The binder covers a surface on the C-terminal part of a Chryseobacterium TonB protein, where an exposed strand runs beside a helix. The starting design, a 70-residue minibinder, pairs one of its own strands with the target's and rests against that helix. Every structure and outcome here comes from computation, not experiment.

Target: MKKLFVIIILMGFGKVFSQETVSFKQENINTDDKIYTEADKIPEYPGGMIVFQKSFSQAFNKNNISETGDLSTEAQFVVSKEGFITEVKTLGYSRSLNQEVERAIKAVKEKWVPAEIKGKPINFRFRLPVKMNIP

Starting design: SEVEVEVVEVEAEVETEEEMEEGFEKAEEKAEERAKEYKGGSYIYMNPKLPPKLKKGKYKFPVVLIRYAN

Predicted starting complex, target first:
Amino acid sequence: MKKLFVIIILMGFGKVFSQETVSFKQENINTDDKIYTEADKIPEYPGGMIVFQKSFSQAFNKNNISETGDLSTEAQFVVSKEGFITEVKTLGYSRSLNQEVERAIKAVKEKWVPAEIKGKPINFRFRLPVKMNIP
Amino acid sequence: SEVEVEVVEVEAEVETEEEMEEGFEKAEEKAEERAKEYKGGSYIYMNPKLPPKLKKGKYKFPVVLIRYAN
Repeated sequence: MKKLFVIIILMGFGKVFSQETVSFKQENINTDDKIYTEADKIPEYPGGMIVFQKSFSQAFNKNNISETGDLSTEAQFVVSKEGFITEVKTLGYSRSLNQEVERAIKAVKEKWVPAEIKGKPINFRFRLPVKMNIP
Repeated sequence: SEVEVEVVEVEAEVETEEEMEEGFEKAEEKAEERAKEYKGGSYIYMNPKLPPKLKKGKYKFPVVLIRYAN
């Protein structure tokens, strides 16, 4: 049977060192706010990503788009470690397309299976290029 | 107006990031060609670029094509 000995509680240092050692115990109290772009398991929408895309399309209202012709943007959204969409943004030149894409993503509200690293749920950023044509 | 939903898919062997990007691009091209076969409607397609779990192997590149008929 082996016993772990805390051999060095330095006398003067020991008190300060001991306080620092105890006080410096790493805790996950800050709740992992980190947003990952790689994971062991990516987030999964109920029924799969195709079902998410169909739900998005049903929420999407093309009549809110001010332009015609070929339009594009890239949506980026976070699926939280709790399985909900947060932090939706868009990177495109059309303000009306950007606004409608963001609205439609937020309107799709089923709970996701969150991403995981080493079996632990994490926040994960999706990238979703969206292209459309309005004649 | 009706909404028509179609999944357009390309399959390819992928060994490099360049081949991965080509797969996404070919799938987009195929979806756009399919969309233009329909006259007179709005269409939308989405191409999620999911992080690859496998750096080598067969990949399917599905693109969901939505057409809004007049």

Substitutions are always in the binder, and each variant is compared with the working design, the best one so far.

Does K49I impair binding? The binder's K49 sits in a loop, against target P129.

Prediction: No, binding is left intact. Isoleucine packs on P129 and R127 and forms a backbone hydrogen bond with R127, while binder N47 loses its own to P129. Gains and losses may cancel, and the starting design stays.

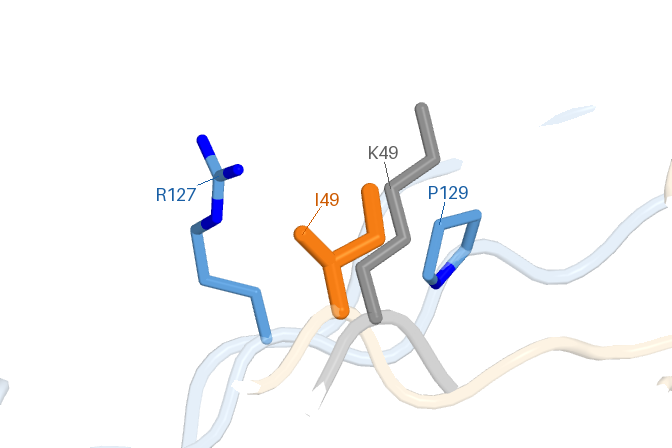
K49I beside R127 and P129, with the old side chain gray, the new one orange and target residues blue. Here and below, any dashes link polar atoms that lie close in one sampled model; the discussion ignores those that don't recur across predictions.

Following I44K, how does the binder compare? I44, on the pairing strand, packs against target F60, V130 and M132.

Prediction: It binds far worse, with no reliable placement on the target. Burying a charge in this hydrophobic patch is probably costly.

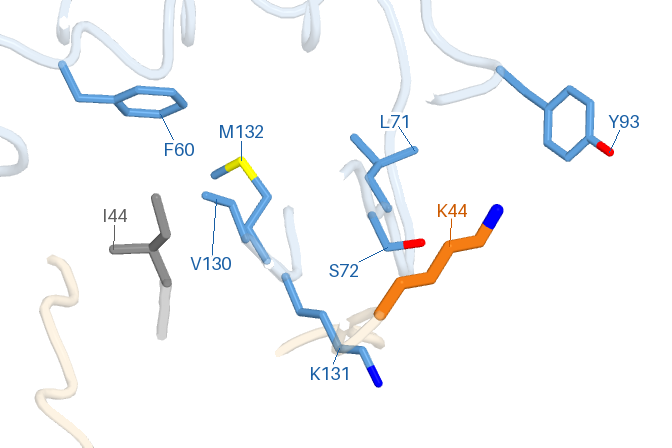
I44K overlaid on the earlier pose, near target F60, V130 and M132.

What would you anticipate from I44P, at the same hydrophobic contact?

Prediction: A decline, again without a dependable pose. Proline is nonpolar, but it probably distorts the strand and cannot fill the space isoleucine does.

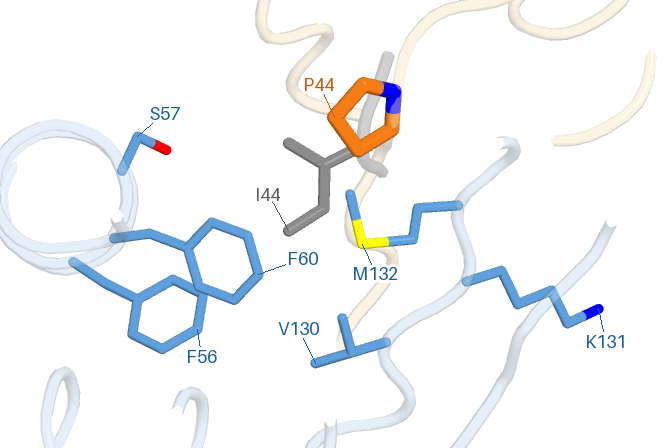
I44P with target F56, F60, V130 and M132.

Would Y45N/N47D outcompete the working design? Y45 and N47 make backbone hydrogen bonds to target K131 and P129, respectively, and Y45 also packs on K131.

Prediction: No, it would plausibly lose, and its position on the target is uncertain. Asparagine and aspartate are both poor strand formers, which may weaken the pairing, but neither can be blamed separately.

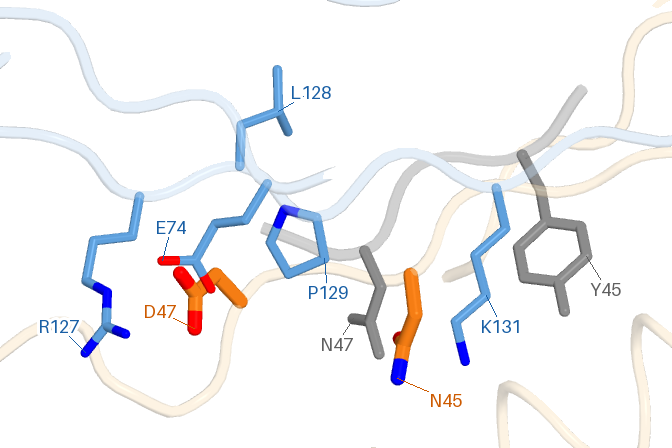
Y45N/N47D overlaid on the earlier pose, near target P129 and K131.

Does E28D leave binding better or worse? E28, in the binder's helix, forms a salt bridge with target K131.

Prediction: Better. Yet the shorter aspartate has no stable target contact, and binder N47 loses its backbone bond to P129, so the contacts do not explain the gain. E28D joins the working design.

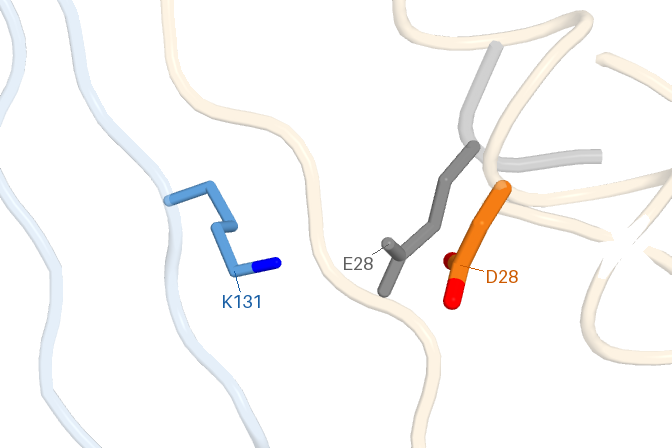
E28D and target K131.

Does the N47M version have improved binding? In the working design, N47 only grazes target P129.

Prediction: Yes, binding improves. M47 restores the backbone bond to P129, binder D28 forms a salt bridge with K131, and I44 regains V130, although binder L50 loses its packing. Methionine favors strands more than asparagine does and may steady the pairing. N47M is kept.

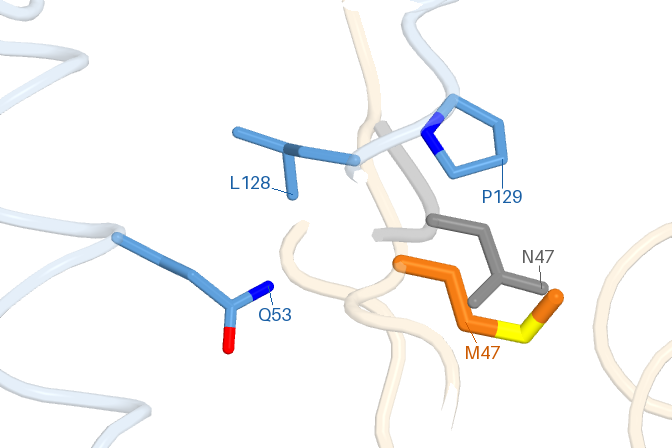
N47M near target L128 and P129, with the old binder overlaid on the new pose.

Is binding impaired by P48N? P48, just past the pairing strand, packs on target M49, Q53 and L128.

Prediction: Yes, severely. Asparagine only brushes F126, R127 and L128. A polar amide is probably a poor match for this largely hydrophobic pocket.

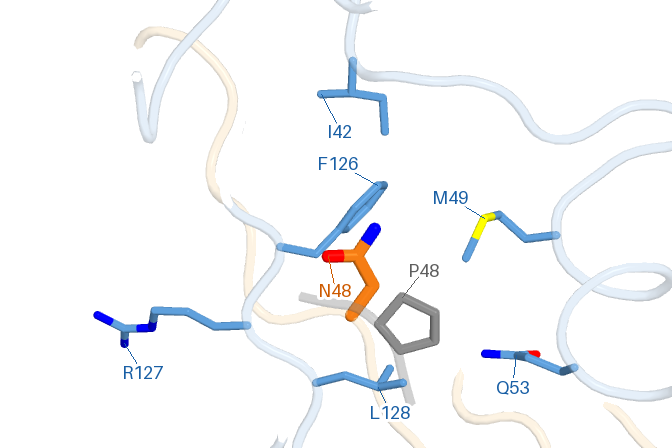
P48N among target M49, Q53, F126 and L128.

How does the binder compare after S1E/V14I? Neither S1, at the start of the chain, nor V14, in the first strand, has a lasting target contact.

Prediction: It binds comparably. E1 just reaches target K62 and I14 stays out of the interface, so little seems to change. Neither is kept.

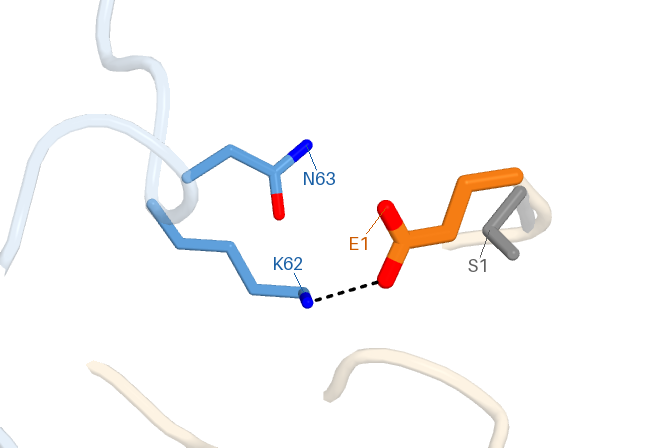
S1E, from the S1E/V14I variant, near target K62 and N63.

If you tried K49Y, what would you expect? K49 now packs on target R127 and P129 and makes a backbone bond to R127, though their positive charges lie close together.

Prediction: A large decline. Tyrosine removes the like-charge pairing but hardly meets R127, and the backbone bond and P129 contact disappear. Since isoleucine was tolerated earlier, the ring's bulk is a likelier cause than the missing charge.

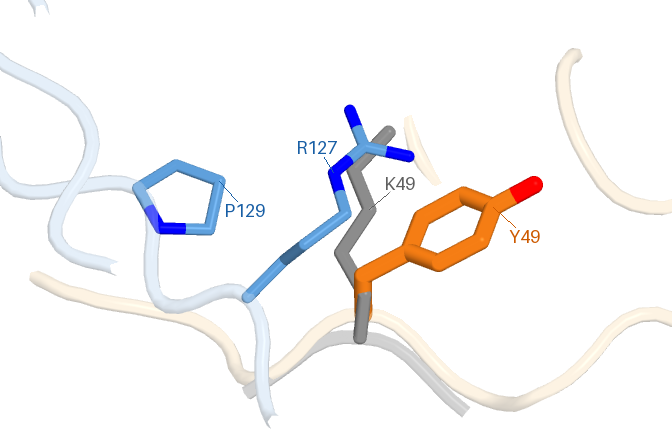
K49Y beside target R127 and P129.

Would M47I/Y68F beat the working design? M47 makes a backbone bond to target P129, and Y68, in the binder's last strand, packs on target K62.

Prediction: Plausibly not; they look evenly matched. I47 keeps the bond and adds packing on P129, while F68 touches F60 as well as K62. The extra contacts bring no clear advantage, and the pair is set aside.

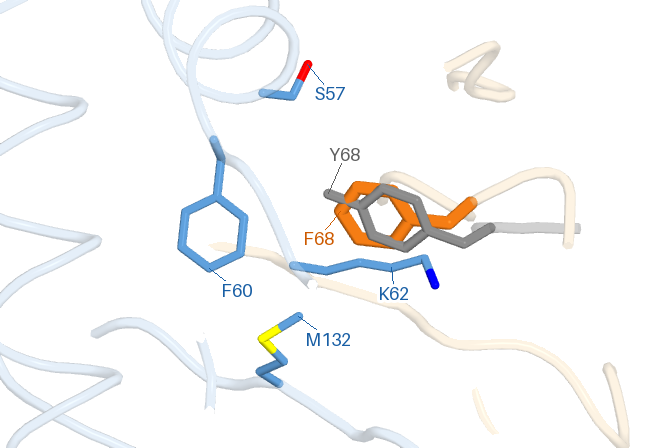
Y68F, from the M47I/Y68F variant, near target F60 and K62.

Is the binder better or worse with Y43K? Y43, on the pairing strand, packs on target N133 and shares a backbone bond with it.

Prediction: Much worse. Lysine keeps the bond but loses the packing, and farther along, binder M47 loses its bond to P129. The flat ring may help hold the paired strands together.

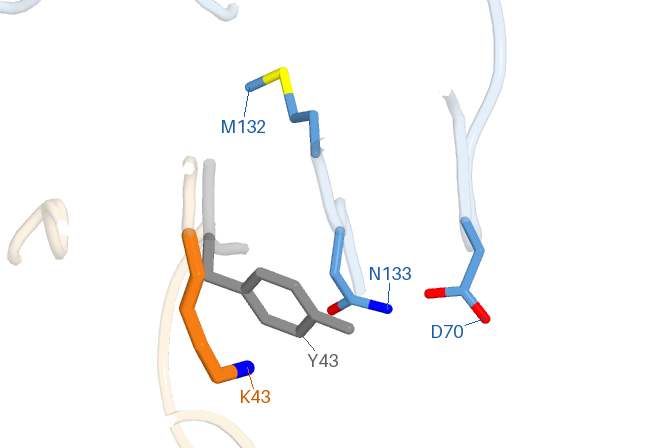
Y43K near target D70, M132 and N133.

Does Y68F on its own improve binding? It removes only the hydroxyl from the ring that rests on target K62.

Prediction: No, binding declines. Phenylalanine still packs on K62, so the contacts give no clear reason. M47I may have offset this cost when the two came together.

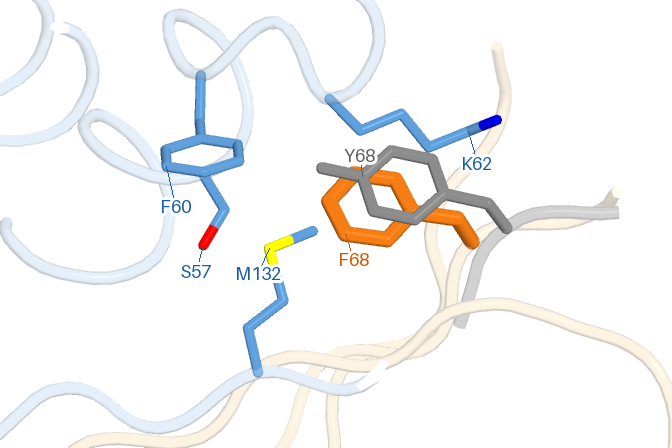
Y68F with target S57, F60 and K62.

Does Y43R, replacing the ring that lies on target N133, impair binding?

Prediction: Yes, greatly. Arginine keeps the backbone bond and packing and even adds a hydrogen bond to N133, but other contacts go, including binder V7 on I50 and I44 on V130. Together with Y43K, this suggests that a flexible, positive side chain is a poor stand-in for the ring.

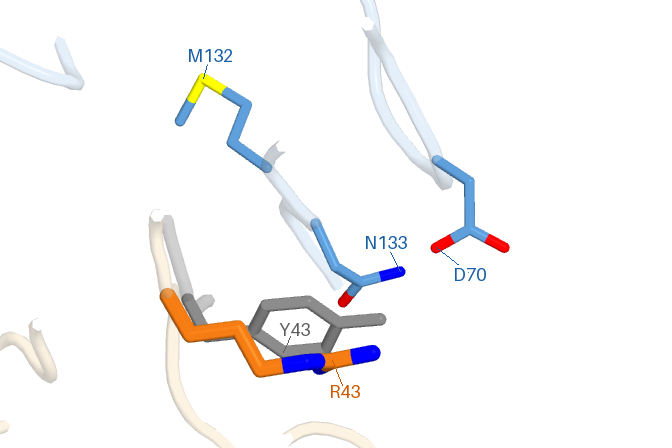
Y43R near target D70, M132 and N133.

Following P48L/P52S, how does the binder compare? P48 packs on target M49, Q53 and L128, while P52, farther along the loop, has no persistent target contact.

Prediction: It binds better. Leucine retains those contacts and also reaches F77 and F126, and S52 hydrogen-bonds to target E38. A fuller pocket and a new polar anchor could each help, and their shares cannot be separated. Both enter the working design.

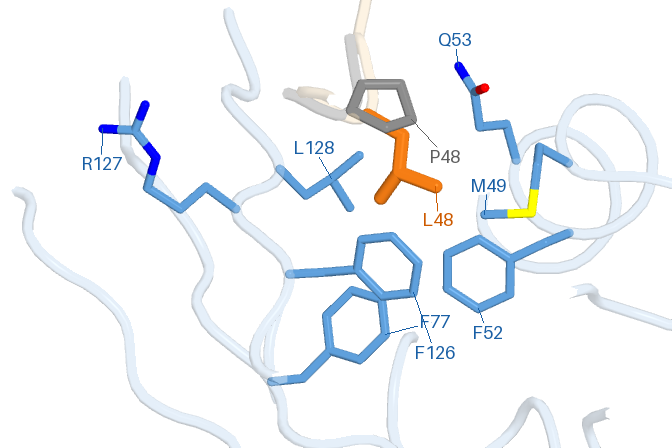
P48L, from the P48L/P52S variant, among target M49, Q53, F77, F126 and L128.

What would you anticipate from S1E alone? S1 still makes no regular contact with the target.

Prediction: Essentially no change. E1 forms a salt bridge with target K62, but an exposed ion pair at a chain end is probably worth little. Serine stays.

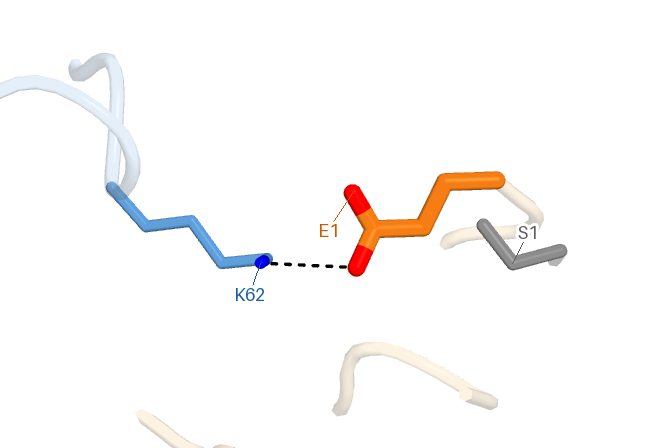
S1E and target K62.

Would D28E, restoring the original residue, outcompete the working design? D28 forms a salt bridge with target K131.

Prediction: Plausibly not; the two look level. Glutamate makes the same bridge, so either acid seems to serve in this setting, despite aspartate's earlier advantage. D28 stays.

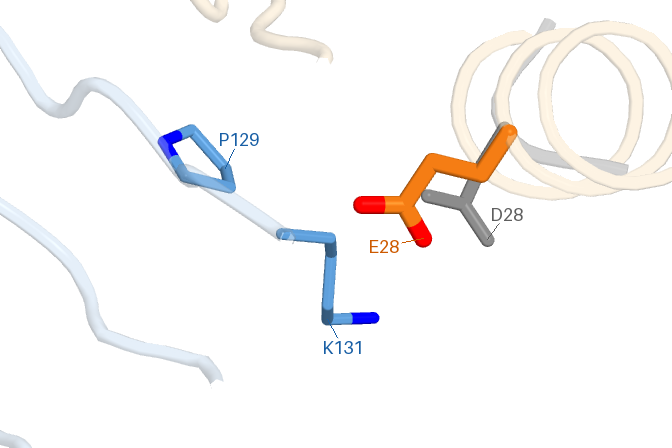
D28E near target P129 and K131.

Does S1E/L48N leave binding better or worse? S1 is clear of the target, while L48 packs on target M49, Q53, F77, F126 and L128.

Prediction: Far worse. E1 pairs with K62, but N48 only skims the pocket, the binder shifts, and M47 loses its backbone bond to P129. Because S1E alone was neutral, L48N is the likely cause, echoing P48N. The variant is dropped.

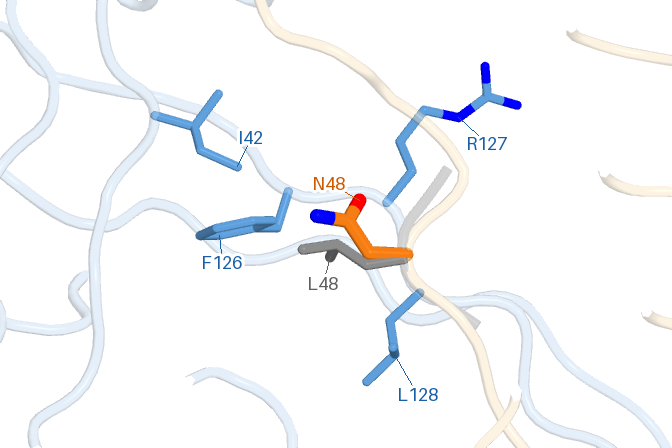
L48N, from the S1E/L48N variant, near target F126, R127 and L128, with the old binder overlaid on the new pose.

The best design overall carries E28D/N47M/P48L/P52S. It is predicted to bind far better than the starting design, with a confidently modelled interface.

Final design: SEVEVEVVEVEAEVETEEEMEEGFEKADEKAEERAKEYKGGSYIYMMLKLPSKLKKGKYKFPVVLIRYAN

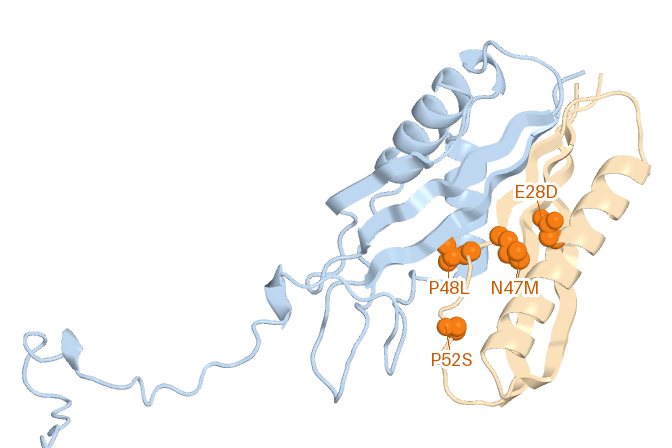
The final complex, with the target pale blue, the binder pale orange and side chains that differ from the start as orange spheres.

The predictions favor a binder that pairs along the target's exposed strand, with backbone bonds from binder positions 43, 45, 47 and 49 to target N133, K131, P129 and R127. Along that stretch, they favor tyrosine at 43, hydrophobic isoleucine at 44 against F60, V130 and M132, and a good strand former such as methionine at 47. Position 48 needs a nonpolar side chain for the pocket around M49, F77, F126 and L128; leucine there, together with serine at 52 reaching E38, scores best in the models.

Around this core, the models accept either acid at 28 opposite K131 in the final design, and prefer tyrosine at 68 on K62. Binder V5, V7, M46, V64 and I66 cover the target's helix, though they were never varied. The changes predicted to hurt are lysine or arginine at 43, lysine or proline at 44, the Y45N/N47D pair, asparagine at 48, tyrosine at 49 and, on its own, phenylalanine at 68. An extra salt bridge at the start of the chain offers no computed gain.